# Tuning a helical minibinder against a bacterial lysozyme

The target is a bacterial lysozyme, from a class of enzymes that cleave cell-wall peptidoglycan. The binding site is mostly helical. It takes in the target's greasy N-terminal helix (F5, L9, W12), a middle patch (A28, A31, H35, L100) and the C-terminal helix (A158, G161, F162, K165).

Target sequence: MIKTFLAALSLWNAPAAPCDGDCKVTPAGIALIKHFEGYSPYPYRDAAGHWTIGYGHLMQKGGAYDEPLVGEAAQKLLEQDVASHARQADRLVRVPLWPLQFDAVASWTFNLGPGALQNSTMLKRINAGAHAEVPVQMKRWNKAGGRVLPGLVRRREAEAGFYQKARP

Starting design, a 64-residue minibinder with four helices: MTNREKLEAMSDAELLEFIARLSDSYPGPAKDRLFDTFLGFILGKLKPSEVIEIALKVIAEEER

The predicted pose of the binder on its target:
């Protein structure tokens, strides 16, 4: 067995404890979000007409991207956006979560926005400690424009799977 | 413990983190295959034993 395998094992951390405040998205959560977000190295207009780049990053007016956004720069921008959404989710969640539970909530919030989280039955169940009910509530949010979208169904199922596999 | 035994002792959460990190350690087709394994595990399409077998096979192929 080889340097890469041994390096991956040596980076293995002991099982995480639940976090309570200042929760952060794990590398697995970043991988999940990265997979489900679209990627463009060049500016494009999203469906609402906003200039967008990278993994769903909304560009500020007057911002310039003269070079393609690739590699480490694209990754860092994604991580900054994820951290911003995670902080908003962390402020709304009032109970301890296992790291993969928080990852699922952060991915959901990244896609749907902190306003959706704030107003959701999902958040009420989380804050009541009713964790077994959370996957079902996540999966209800699979529509755009009144239509169920297969891509959103797949994303919600993956997020729900994260939440379920995090539980002891 | 053998490396296989270490993987087999992992919880689902631990194995998920391991596969995500392992996928990041490789470029190209190996990365893609390991990420598909990660998604298959999340979605309940792969059992832990199947995830471990795929990971070990990819490692052996790429590290030789």
């Amino acid at each position: 067995m080889i340097k890469t395998f041994l390096a991956a094992l040596s980076l293995w951390n002991a099982p995480a404890a639940p976090c309570d405040g200042d929760c952060k998205v794990t590398p697995a959560g970043i991988a999940l979000i990265k997979h489900f977000e679209g990627y463009s190295p060049y500016p494009y207009r999203d469906a609402a007409g906003h200039w967008t780049i990278g993994y769903g990053h909304l560009m500020q007016k007057g911002g310039a991207y003269d070079e393609p956004l690739v590699g480490e720069a694209a990754q860092k921008l994604l991580e900054q956006d994820v951290a911003s959404h995670a902080r908003q989710a962390d402020r709304l969640v009032r109970v301890p979560l296992w790291p993969l539970q928080f990852d699922a909530v952060a991915s959901w919030t990244f896609n749907l926005g902190p306003g959706a989280l704030q107003n959701s039955t999902m958040l009420k169940r989380i804050n009541a400690g009713a964790h077994a009910e959370v996957p079902v509530q996540m999966k209800r949010w699979n529509k755009a424009g009144g239509r169920v979208l297969p891509g959103l169904v797949r994303r919600r199922e993956a997020e729900a799977g994260f939440y379920q596999k995090a539980r002891p | 413990m053998t490396n296989r035994e270490k993987l087999e002792a992992m919880s689902d959460a631990e194995l998920l983190e391991f596969i995500a990190r392992l996928s990041d350690s490789y470029p190209g087709p190996a990365k893609d295959r390991l990420f598909d394994t990660f998604l298959g595990f999340i979605l309940g399409k792969l059992k832990p034993s199947e995830v471990i077998e795929i990971a070990l096979k990819v490692i052996a192929e790429e590290e030789r």

Every structure and change in binding here is computed, with nothing measured at the bench. Each variant is compared with the template, the best design up to that point. Mutations are in the binder, and residues belong to the binder unless marked as the target's.

## Helices 3 and 4

What does L56I do in helix 4, where the leucine rests against target F5?

Prediction: The mutation is predicted to be neutral. Isoleucine makes no lasting contact with the target, suggesting that this touch on target F5 is dispensable.

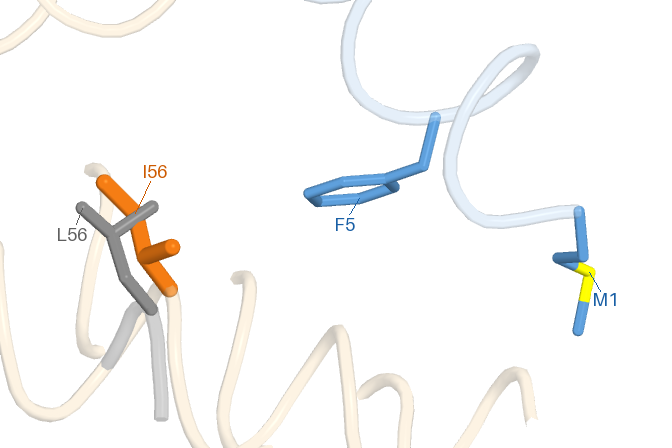
L56I near target M1 and F5, with the old side chain in gray, the new one in orange and target residues in blue. Dashes in these pictures mark polar contacts in a single prediction; the text counts only contacts that most of the models share.

I42 in helix 3 lies across target A158, G161 and F162. How does I42P fare?

Prediction: It is a poorer predicted binder. Proline still meets target G161 and F162 but loses target A158, and E63 leaves target I2. Lacking a backbone NH, proline probably disturbs the helix.

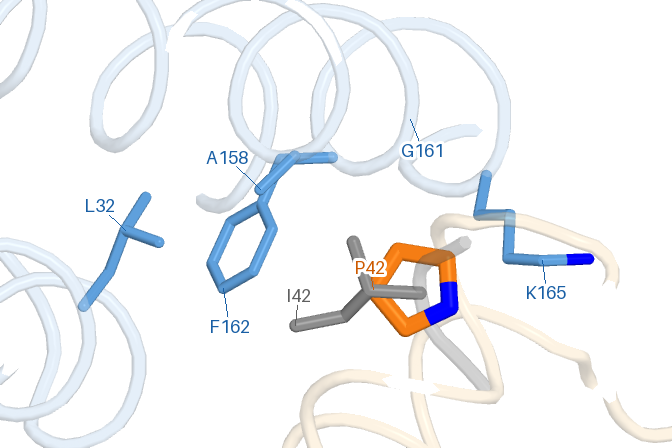
I42P beside target A158, G161 and F162.

Nearby, L39 leans on target H35. What happens with L39K?

Prediction: The change is predicted to be deleterious, and the binder's placement becomes uncertain. With no reliable contacts to read, one can only suspect that a positive charge sits badly near target H35 and R154.

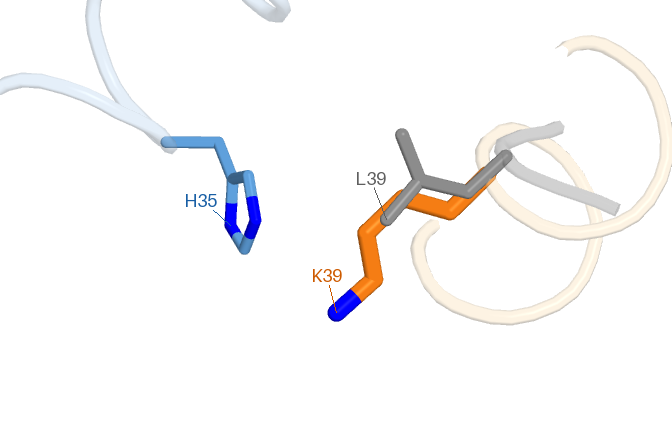
L39K with target H35.

What about E14A+L39Y, which replaces both that leucine and a helix 2 glutamate lying against target W12 and P15?

Prediction: Together they are predicted to be neutral. A14 has no consistent partner, and Y39 trades target H35 for target A158. E17 picks up target P27, and the F41 backbone hydrogen-bonds to target K165. Gains and losses may cancel.

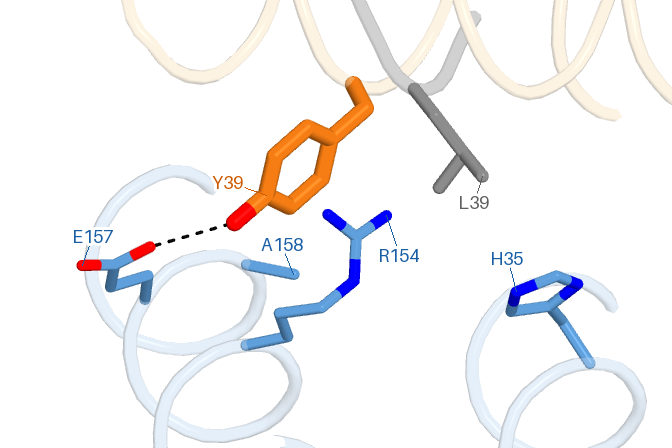
L39Y among target H35, R154, E157 and A158.

## Around the target's N-terminal helix

I59 in helix 4 touches target F5. Does I59L matter?

Prediction: Predicted binding is about the same. Leucine, similarly sized and greasy, keeps the contact. The F41 backbone bond to target K165 appears here too, without evident benefit.

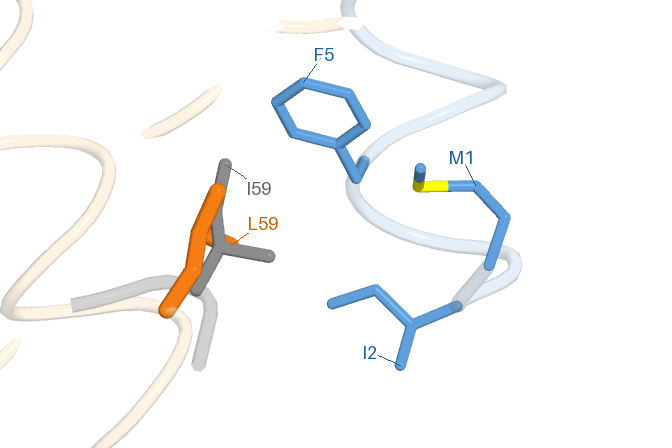
I59L near target M1, I2 and F5.

S25 in helix 2 only grazes target T4. What comes of S25R?

Prediction: This variant is predicted to be neutral. Arginine reaches target F5, but a flexible, charged side chain may gain little from lying on that ring.

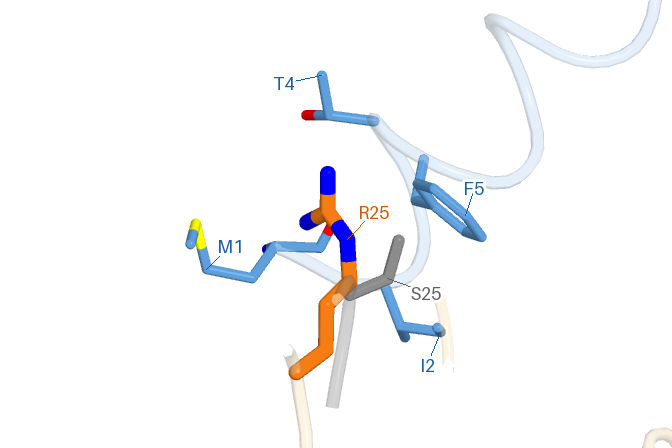
S25R near target T4 and F5.

In helix 1, N3 sits against target F5 and L9. What is the effect of N3T?

Prediction: No real shift in binding is predicted. Threonine keeps target F5 and gives up target L9, so the latter contact seems to count for little.

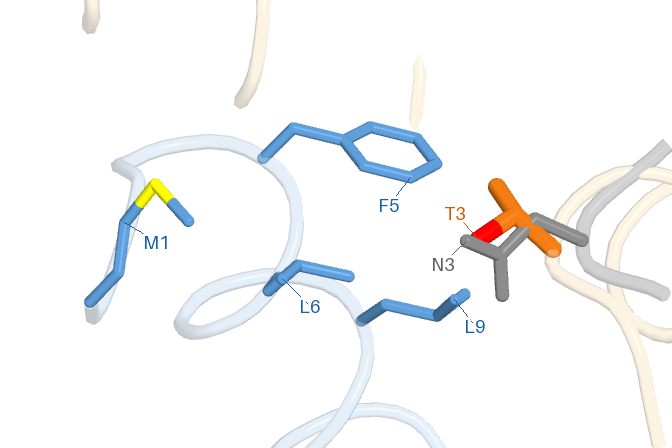
N3T beside target F5 and L9.

I42V+I59Y changes both the isoleucine over target A158, G161 and F162 and the one on target F5. How does the pair do?

Prediction: It is a better predicted binder and becomes the template. V42 and Y59 keep their predecessors' partners. S25 settles on target T4, E63 hydrogen-bonds to the backbone of target F5, and the F41 bond to target K165 forms. Valine may fit the shallow patch neatly, and tyrosine may suit an aromatic neighbor, but neither mutation is tested alone.

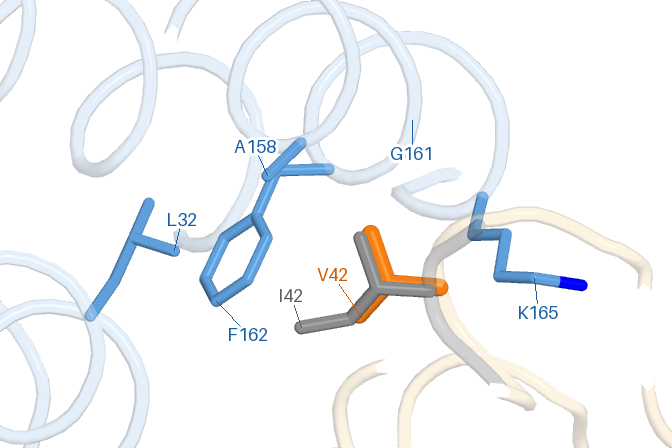
I42V beside target A158, G161 and F162.

## The start of helix 2

A13 nestles against target A166. What does A13V do?

Prediction: The mutation is predicted to be deleterious. Valine contacts target P15 and L100 instead, while distant E63 loses its packing on target T4 and F5 and its hydrogen bond. The extra bulk may nudge the whole binder out of position.

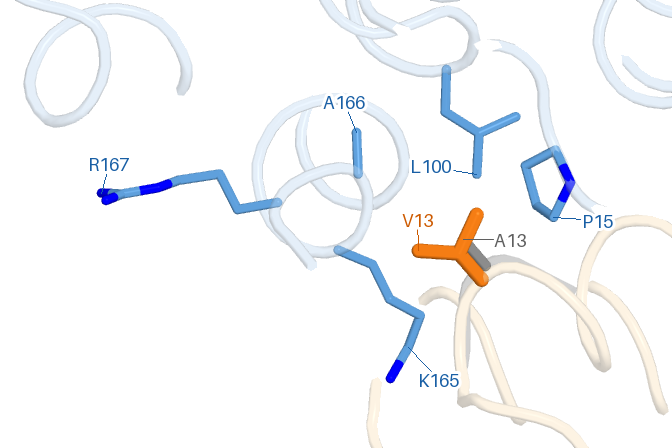
A13V among target P15, L100 and A166.

One turn along, L16 contacts target L100 and F162. What follows from L16I?

Prediction: This is a far better predicted binder, and the new template. Isoleucine keeps both partners and adds target K165, while A13 gains target L100. The F41 backbone bond disappears. Since the two side chains are isomers, the likely explanation is shape: branching nearer the backbone may fill this nonpolar patch more snugly.

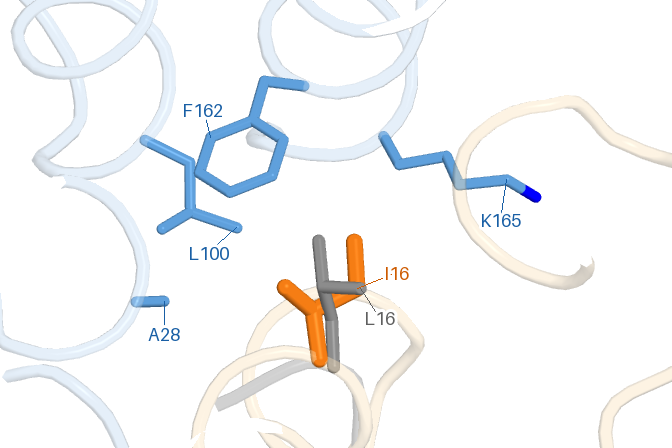
L16I among target L100, F162 and K165.

## Contacts with the target's two ends

E63 in helix 4 lies against target T4 and F5 and hydrogen-bonds to their backbone. How does the shorter E63D compare?

Prediction: It is predicted to be neutral. Aspartate retains only the bond to target F5. Elsewhere, A9's packing and E14's hydrogen bond with target W12 go, as does R21's contact with target L11. None seems essential.

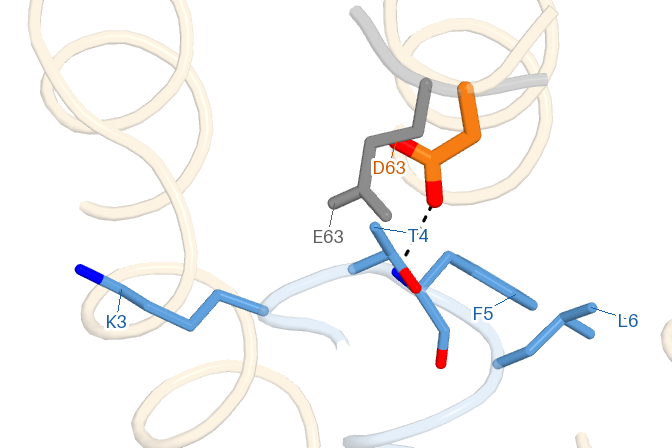
E63D near target T4 and F5.

F41 in helix 3 just brushes target K165. What about F41K?

Prediction: The lysine variant is a poorer predicted binder. Its own contact stays marginal, but D12 loses its salt bridge to target K165, A13 loses target L100, and I16 loses target F162. The new charge may repel target K165, or the ring may have been bracing helix 2.

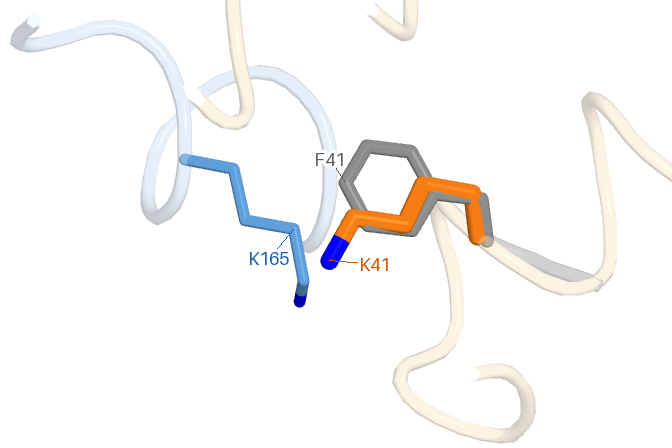
F41K with target K165.

D12 packs and forms a salt bridge with target K165, while L39 rests on target H35. What does D12T+L39F do?

Prediction: The pair is predicted to be strongly deleterious. T12 touches target K165 but cannot pair with its charge. F39 moves to target F36, R154 and A158, and L43 loses target A158. The missing salt bridge is a plausible cause, especially as a ring at 39 is tolerated in E14A+L39Y, but the effects cannot be separated.

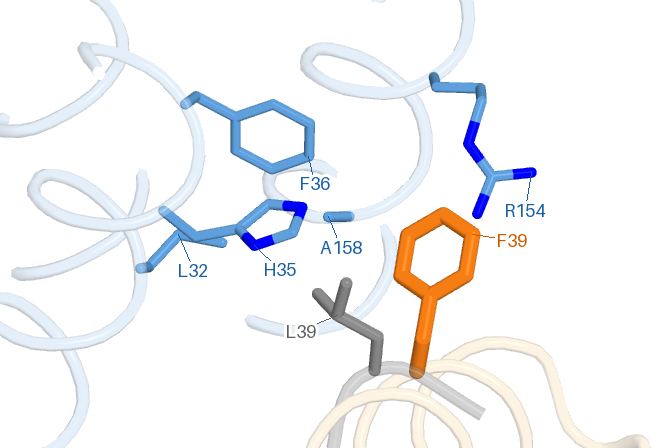
L39F among target H35, F36, R154 and A158.

And D12W+F18L, which changes that same aspartate along with the helix 2 phenylalanine spanning target F5, A8 and L9?

Prediction: It is a much poorer predicted binder. The tryptophan lies on target F162 and K165 with no salt bridge, and L18 no longer reaches target F5. K6 loses target L9, while R21 gains target P27. Lost charge pairing, lost aromatic packing or both could be responsible.

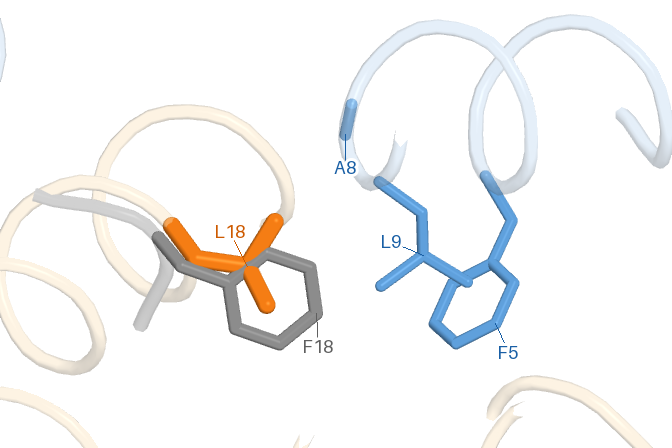
F18L beside target F5, A8 and L9.

## Helix 2 beside target L11 and W12

R21 lies along target L11. How does R21V fare?

Prediction: The swap is predicted to be deleterious. Valine only skims target P27, and A9's packing and E14's hydrogen bond with target W12 vanish. Similar losses are tolerated with E63D, so contacts alone do not explain this; valine's weaker preference for helices may contribute.

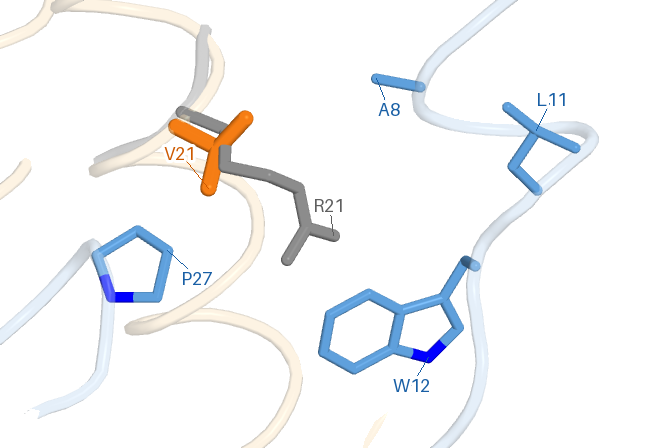
R21V near target L11, W12 and P27.

E14 both packs against and hydrogen-bonds to target W12. What does E14Q bring?

Prediction: The mutation is predicted to be beneficial and is carried forward. Glutamine hydrogen-bonds to the backbone of target L11 and A14. M1 gains target W12 and M10 gains target L9 and L11, though A9 loses target W12. Unlike a carboxylate, an amide can donate hydrogen bonds to backbone carbonyls, which probably explains the gain.

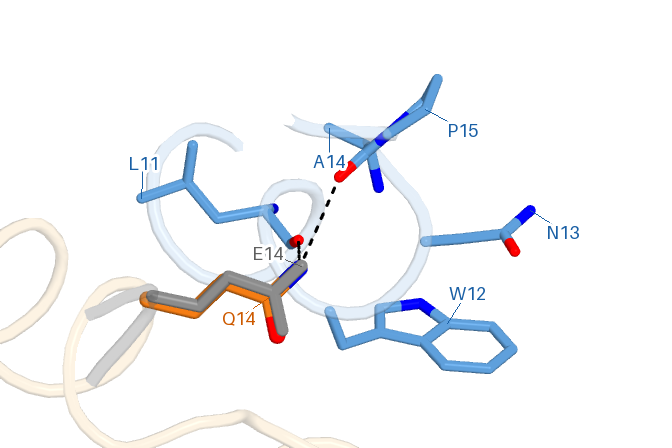
E14Q among target L11, W12 and A14.

## What the target wants from a binder

The best design combines E14Q+L16I+I42V+I59Y. It is a far better predicted binder than the start, with a confidently modelled interface.

Final sequence: MTNREKLEAMSDAQLIEFIARLSDSYPGPAKDRLFDTFLGFVLGKLKPSEVIEIALKVYAEEER

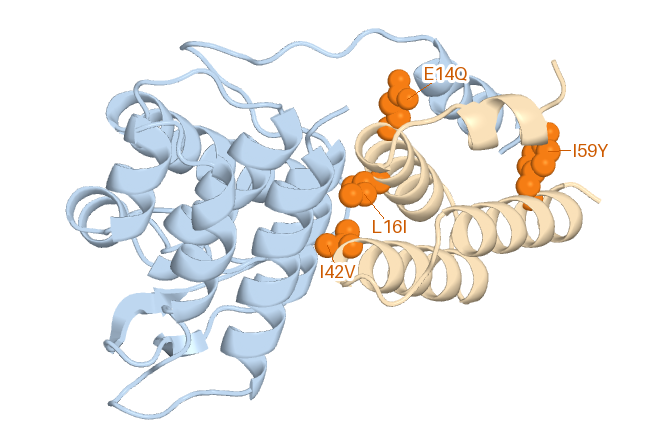
The final complex, with the target in pale blue, the binder in pale orange and side chains that differ from the start as orange spheres.

The predictions favor compact nonpolar side chains around target F162. The clearest case is isoleucine at binder position 16, against target L100, F162 and K165. Beside it, position 13 does better as alanine than valine. Valine at 42 suits the surface of target A158 and G161, although it shares its credit with Y59.

Along the target's N-terminal helix, the favored design places F18 and Y59 against target F5, keeps arginine at 21, and uses glutamine at 14 to reach the target backbone. An acid at 12 looks worth keeping for target K165: every variant that loses this salt bridge is a poorer predicted binder, though each carries other changes too.

The predictions argue against proline at 42, lysine at 39 or 41, and valine at 13 or 21. Positions 3, 25, 56 and 63 tolerate the substitutions tried, so they appear to be the more forgiving parts of the interface.